Q: The target is a bacterial CpXC domain-containing protein, with this sequence: MQIDCLSCGKSNEFLLPLWVVTTFKFNEDDTLSILHVKPLESLEDKLTDHKSLREISCKECGSNEIDIVFNEYENQDDDEVSALEGL

The starting design is a 66-residue minibinder: SIKLYVILIFLFELGGRRYTAEVEIEADEFERFLAALEENPEATPEAFPPLYERLRDAIAEVKRGE

Folding the sequences together gives this model.
Amino acid sequence: MQIDCLSCGKSNEFLLPLWVVTTFKFNEDDTLSILHVKPLESLEDKLTDHKSLREISCKECGSNEIDIVFNEYENQDDDEVSALEGL
Amino acid sequence: SIKLYVILIFLFELGGRRYTAEVEIEADEFERFLAALEENPEATPEAFPPLYERLRDAIAEVKRGE
């Protein structure tokens, strides 16, 4: 899978938002106790969901204008796609 | 090579109000964190210093704003 930012052209670092249910408390000495941490969705599930893939953004510029290309492409064959070229 | 990061959006409560904090972490580092928690649910935040420090800083920022 190839990902490119259409806004800045970078293709190396991307962000995916993940909601995490967390409970914690402040102790009297201003320290933090984390009581429970659980993501609402597994990372694997988010990566396979069309809607979640749309939430990916560029780490460099923050744009959501992302092009995702699967590597099963176009280079395997000569593009012997007939119909479109016959016109 | 693509490197994927996860933005963790934590919901917390302070002074009866609800807030969110965002922490950015590499996806593979987050998967290791989840695996460690599953093996030892009593793990303290000190076992994951980068996550703990980012959360503490975010919460301290909110607390100073009050």

Where do they meet?

A: All structures and binding outcomes described here are computed, not measured. The binder's first strand pairs with a target strand through backbone hydrogen bonds, from target Asn12 to Val20. Its second strand adds a salt bridge from binder Glu24 to target Lys59. Its first helix covers target Val37, Pro39 and Leu43, and its third reaches target Phe24, Phe26 and Leu32. This design is the baseline until a variant ranks better.

Q: What does the binder replacement Glu31Met do?

A: The ranking is about the same. In the first helix, methionine rests against target Leu43 just as glutamate does. Elsewhere, binder Lys63 gains contact with target Phe26, while binder Leu37 and Tyr52 lose their packing.

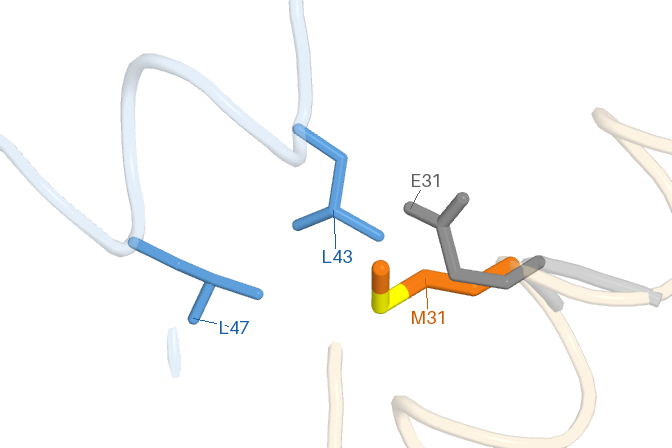
Glu31Met is shown with the old side chain in gray, the new one in orange, and target Leu43 and Leu47 in blue. Only one of the repeated predictions is pictured each time, with dashes for its possible hydrogen bonds; the description keeps to bonds found in a majority of the models.

Q: And Glu24Trp/Glu31Val?

A: The modelled interface holds level. Tryptophan keeps the contact with target Leu15 and trades the salt bridge to target Lys59 for packing against that lysine. The short valine scarcely reaches target Leu43. The salt bridge appears dispensable, at least in this pairing.

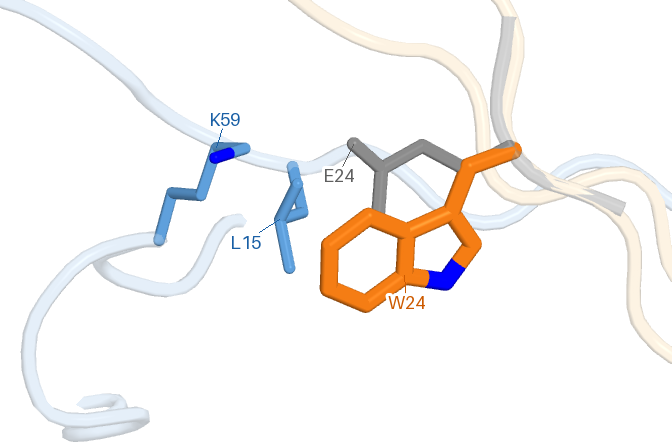
Glu24Trp is shown beside target Leu15 and Lys59.

Q: How does Ile7Val/Phe12Met fare?

A: It ranks alongside the baseline. Both first-strand replacements preserve their contacts: valine lies against target Leu15 and keeps the backbone bonds to target Leu16 and Leu18, while methionine takes over on target Phe24. Binder Lys63 exchanges its salt bridge to target Asp30 for contact with target Phe26.

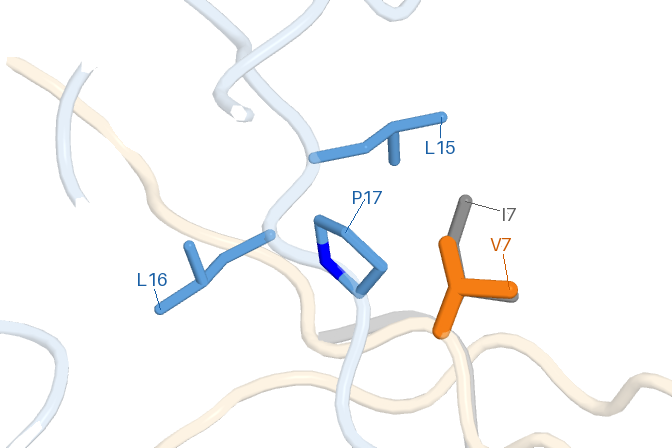
Ile7Val appears with target Leu15, Leu16 and Pro17.

Q: What about Ile9Asn?

A: Little changes in the ranking. Asparagine, like isoleucine, touches target Trp19 and forms backbone bonds with target Leu18 and Val20. Those bonds need no particular side chain, which may explain why a polar residue is tolerated.

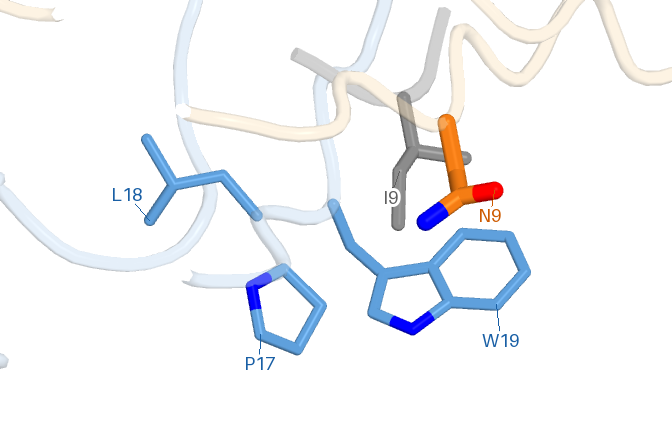
Ile9Asn is drawn with target Pro17, Leu18 and Trp19.

Q: What happens with Ile2Tyr/Tyr5Val?

A: The result is roughly a tie. In the binder's opening loop, the new tyrosine keeps target Ile3, leaves Gln2 and reaches Met1 and Phe14. Valine at position 5 retains the backbone pairing and target Leu15, but gives up the hydrogen bond to target Glu13 and packing on Glu13 and Lys59. Gains and losses may cancel.

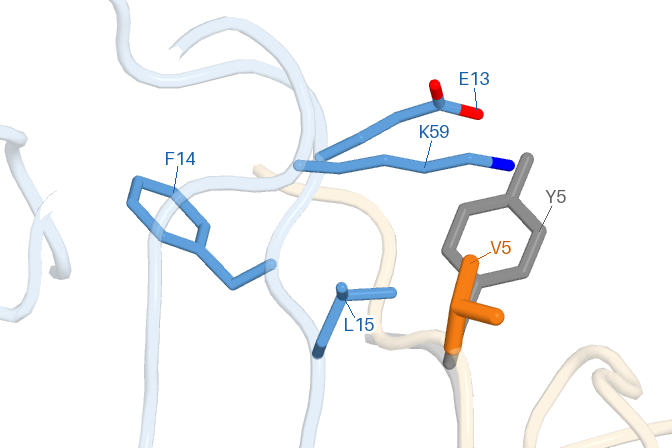
Tyr5Val is shown with target Glu13, Phe14, Leu15 and Lys59.

Q: And Lys3Val?

A: The modelled interface is essentially unchanged. With either side chain, this strand position holds target Asn12 and Phe14 through its backbone, so the lysine's charge probably contributes little.

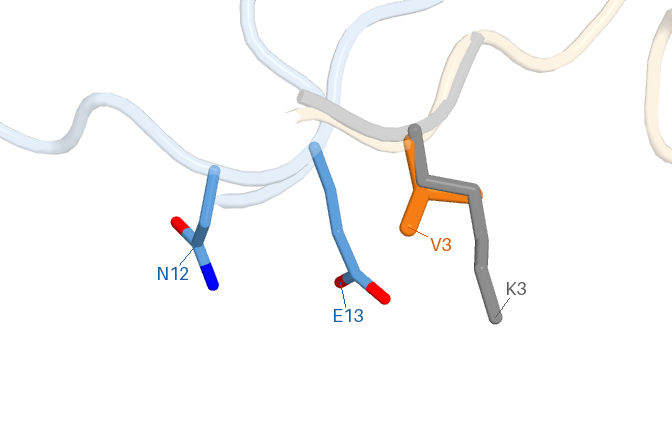
Lys3Val appears beside target Asn12 and Glu13.

Q: How does Leu14Ser/Arg56Pro compare?

A: It comes out about even. Serine loses the leucine's marginal contact with target Phe26. In the third helix, proline settles against target Leu32, which arginine only grazes. Binder Leu51 and Leu55 gain packing, but binder Tyr52 leaves target Leu32 and the salt bridge to target Asp30 disappears.

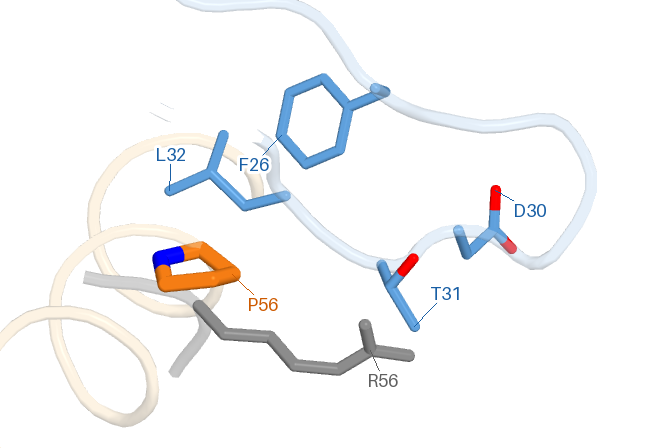
Arg56Pro is drawn with target Phe26, Asp30, Thr31 and Leu32.

Q: What comes of Ile9Tyr/Glu31Asp?

A: The variant ranks much like the baseline. Tyrosine retains the backbone bonds and target Trp19, and its ring also reaches target Pro17. Aspartate, shorter than glutamate, nearly loses touch with target Leu43.

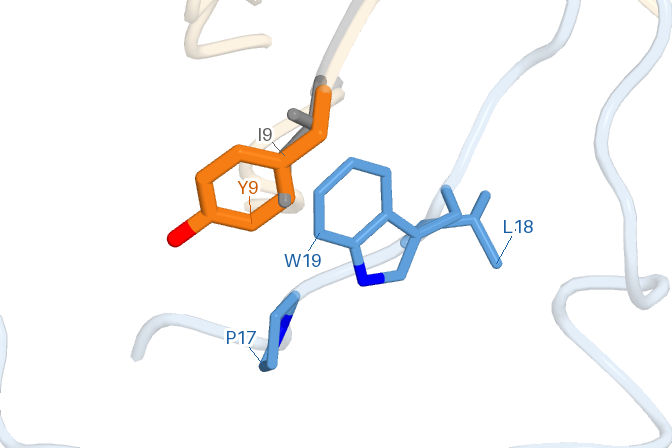
Ile9Tyr is shown with target Pro17, Leu18 and Trp19.

Q: And Ile7Val/Arg18Thr?

A: There is no appreciable change in rank. Valine reproduces the isoleucine's strand pairing and contact with target Leu15. Position 18, on the second strand, has no lasting contact with the target as either arginine or threonine.

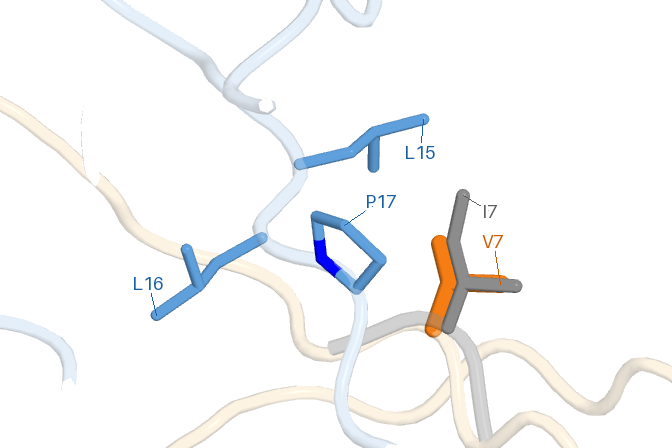
Ile7Val is drawn beside target Leu15, Leu16 and Pro17.

Q: What does Ile2Val/Ile9Glu do?

A: The modelled interface neither improves nor deteriorates noticeably. Valine keeps target Ile3 and swaps Gln2 for Phe14. Glutamate maintains the backbone bonds and the contact with target Trp19, suggesting that position 9 can accommodate even a charge.

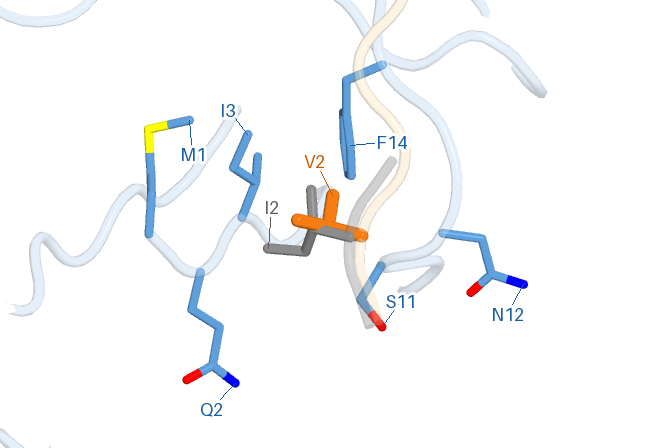
Ile2Val appears with target residues including Gln2, Ile3 and Phe14.

Q: How about Phe12Trp/Pro45Leu?

A: The ranking stays about where it is. Tryptophan meets target Phe24 as phenylalanine does. In the second helix, proline has no stable target contact, whereas leucine reaches target Ile34. That added hydrophobic contact brings no evident benefit in this pair.

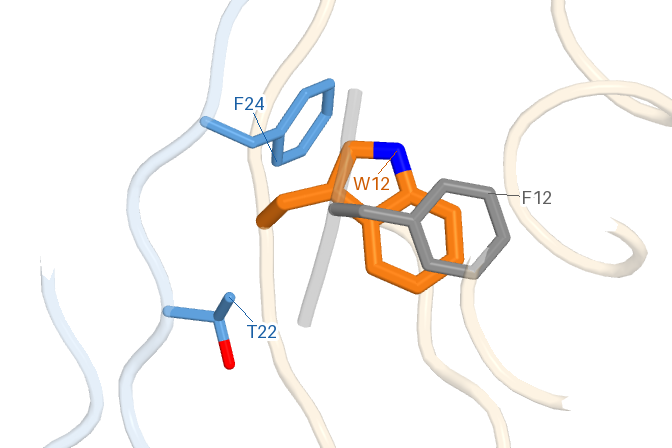
Phe12Trp is shown beside target Thr22 and Phe24.

Q: And Glu31Lys?

A: It is on a par with the baseline. Lysine still lies against target Leu43 despite the reversed charge, probably because the hydrocarbon part of either side chain makes the contact. Around target Phe24, Phe26 and Leu32, some contacts form and others break.

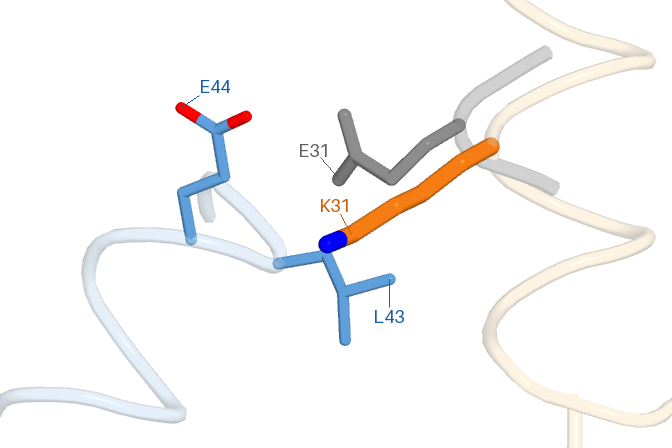
Glu31Lys is drawn with target Leu43 and Glu44.

Q: What is the outcome for Ile9Tyr/Pro45Asn?

A: It ranks about the same, so the starting design remains the baseline. Tyrosine again adds target Pro17, and asparagine, unlike proline, hydrogen-bonds to the backbone of target Leu32 and Ile34. The contacts do not explain why these additions leave the rank unmoved.

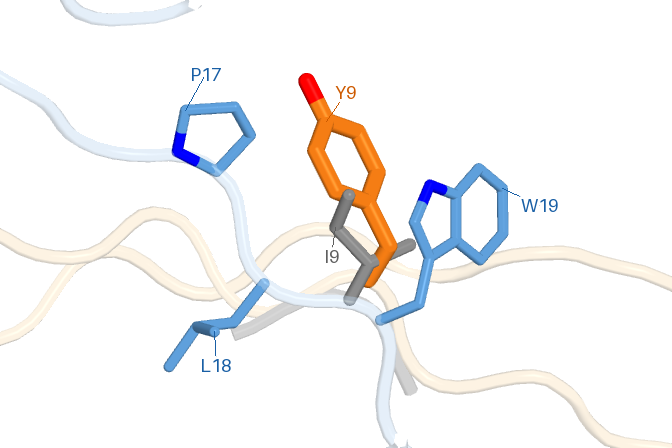
Ile9Tyr appears beside target Pro17, Leu18 and Trp19.

Q: What about Pro45Arg?

A: The modelled interface improves, and this variant becomes the baseline. Arginine lies against target Thr31, where proline offers no stable contact. Binder Leu11 gains target Val21, binder Leu14 gains target Phe24, and binder Leu34 shifts from target Pro39 to Val37. Binder Ile59 loses target Leu32, and the salt bridge from binder Lys63 goes too.

Simply removing proline seems insufficient, since the variants with leucine or asparagine here hold level, although each carries another replacement. Arginine's long, flexible chain and polar tip may suit this stretch of target strand.

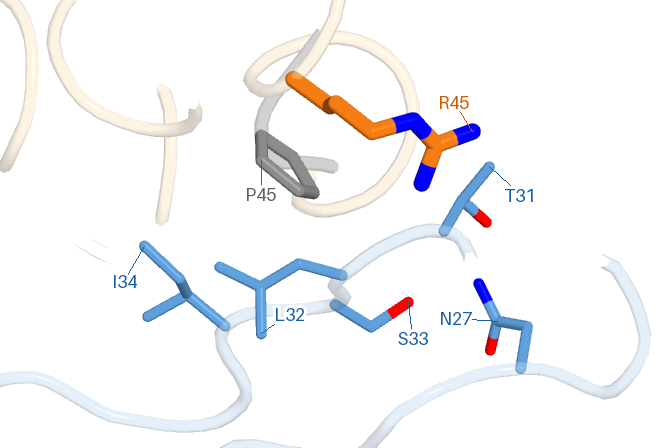
Pro45Arg is shown with target Asn27, Thr31, Leu32, Ser33 and Ile34.

Q: With Arg45 in the binder, what does Tyr52Lys do?

A: It ranks worse and is dropped. In this baseline, the third-helix tyrosine spans target Leu32 and Ile34, while lysine keeps only Ile34. A broad ring plausibly covers these hydrophobic residues better than a slender, charged chain. Binder Leu11 also loses target Val21, and binder Leu37 loses target Ile34.

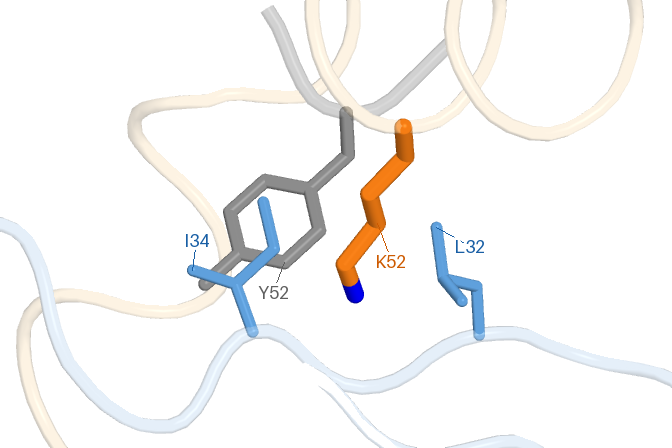
Tyr52Lys is drawn beside target Leu32 and Ile34.

Q: And Leu4Met?

A: The modelled interface is about as good as before, and the baseline stays. This first-strand leucine touches target Phe14 and Leu47. Methionine retains only Phe14, with no evident penalty.

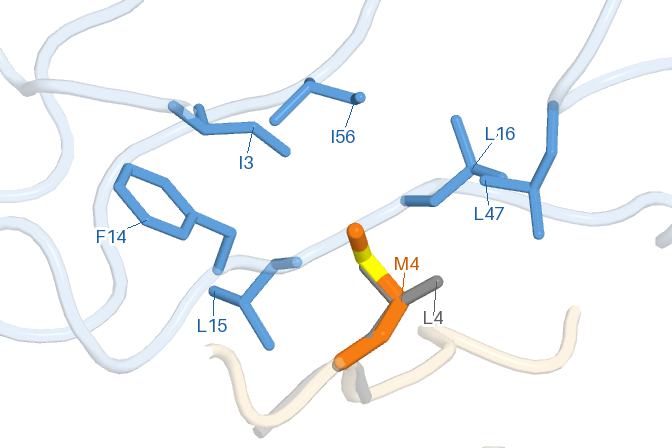
Leu4Met appears with target residues including Phe14, Leu16 and Leu47.

Q: How does Ile9Asn/Phe33Trp fare?

A: The modelled interface deteriorates, so neither replacement is kept. Asparagine preserves the isoleucine's contacts and adds a hydrogen bond to the backbone of target Leu18. In the first helix, tryptophan keeps target Val37 but loses the phenylalanine's contact with Ile34. Despite some gains elsewhere, binder Leu37 also leaves target Ile34, and binder Arg56 loses its packing on target Phe26 and its hydrogen bond to the Asp30 backbone.

Ile9Asn alone is neutral in the starting design, so the bulkier tryptophan is the likelier cause, though no variant isolates it.

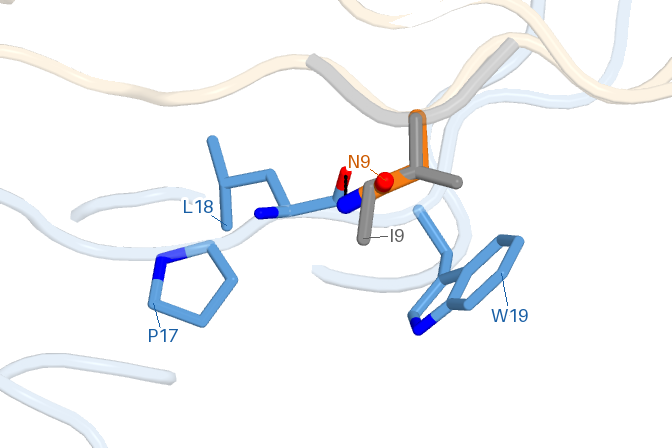
Ile9Asn is shown beside target Pro17, Leu18 and Trp19.

Q: What happens with Ile7Val/Phe10Met?

A: This variant ranks better, and both replacements join Pro45Arg in the baseline. Valine keeps the isoleucine's contacts. Further along the strand, methionine holds target Val20 but lacks the phenylalanine's contact with Thr22. Binder Arg56 loses its packing on target Phe26 and a salt bridge to Asp30.

These losses do not explain the improvement. Earlier variants containing Ile7Val hold level, which hints that the flexible methionine fits more easily, but the credit belongs to the pair.

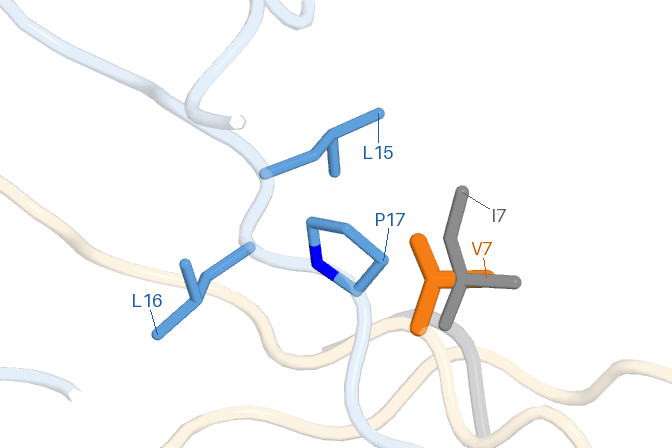
Ile7Val is shown with target Leu15, Leu16 and Pro17.

Q: And Ile2Met/Glu31Met?

A: The modelled interface improves, and both are carried forward. In the baseline, binder Ile2 touches only target Ile3, while methionine also reaches Phe14. Binder Met31 keeps target Leu43, and nearby binder Phe30 gains target Val37.

Broader hydrophobic coverage may help. However, Glu31Met alone is neutral in the starting design, as are variants in which tyrosine or valine at position 2 reaches target Phe14. The benefit may therefore depend on the combination or on the replacements already present.

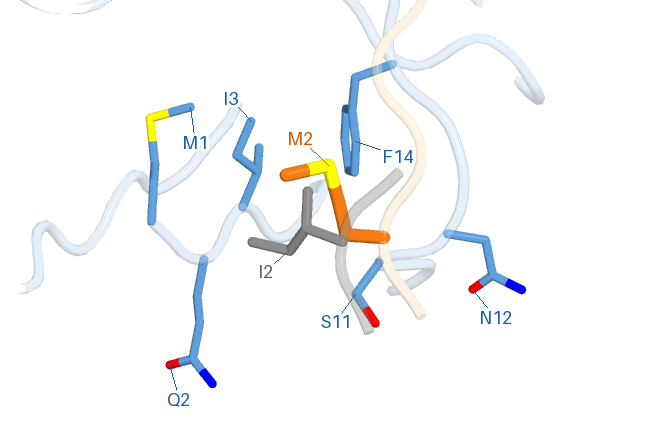
Ile2Met is drawn with target residues including Met1, Ile3 and Phe14.

Q: Which design is best overall?

A: The one carrying Ile2Met/Ile7Val/Phe10Met/Glu31Met/Pro45Arg. It ranks far better than the start, and its interface is predicted with confidence. In this model, binder Arg45 hydrogen-bonds to the backbone of target Leu32 instead of resting on Thr31.

Its sequence is: SMKLYVVLIMLFELGGRRYTAEVEIEADEFMRFLAALEENPEATREAFPPLYERLRDAIAEVKRGE

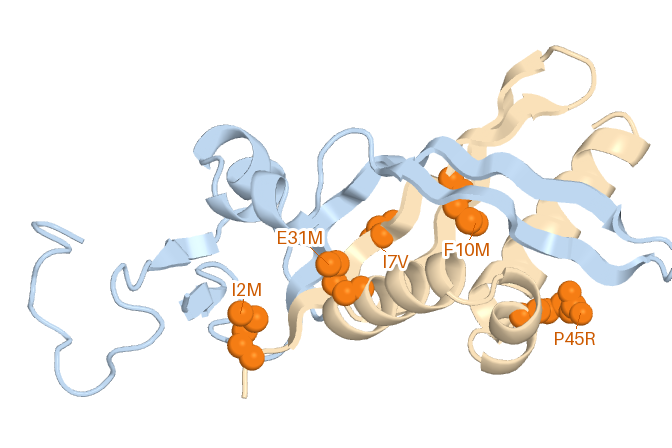
The whole complex is shown with the target in pale blue, the binder in pale orange and the side chains that differ from the start as orange spheres.

Q: What does this target want from a binder?

A: The predictions favor a strand whose backbone pairs with target Asn12 through Thr22, using binder positions 3, 5, 7, 9 and 11. Side-chain identity seems to matter little at 3 and 9. Around that pairing they favor hydrophobic cover: binder Met2 and Leu4 on target Phe14, Val7 on target Leu15, Met10 on target Val20, a large nonpolar residue at 12 on target Phe24, and Met31 on target Leu43. The replacements at 7 and 10, and at 2 and 31, are supported only as pairs.

From the helices, they favor arginine at 45 beside the target strand around Thr31 and Leu32, with binder Phe33, Leu37 and Tyr52 covering the hydrophobic patch of target Leu32, Ile34 and Val37. They disfavor lysine at 52 and, less certainly, tryptophan at 33. Both of those variants lose some packing on target Ile34, so that cover looks worth preserving. Extra contacts alone are a poor guide, since several variants add them without improving predicted binding.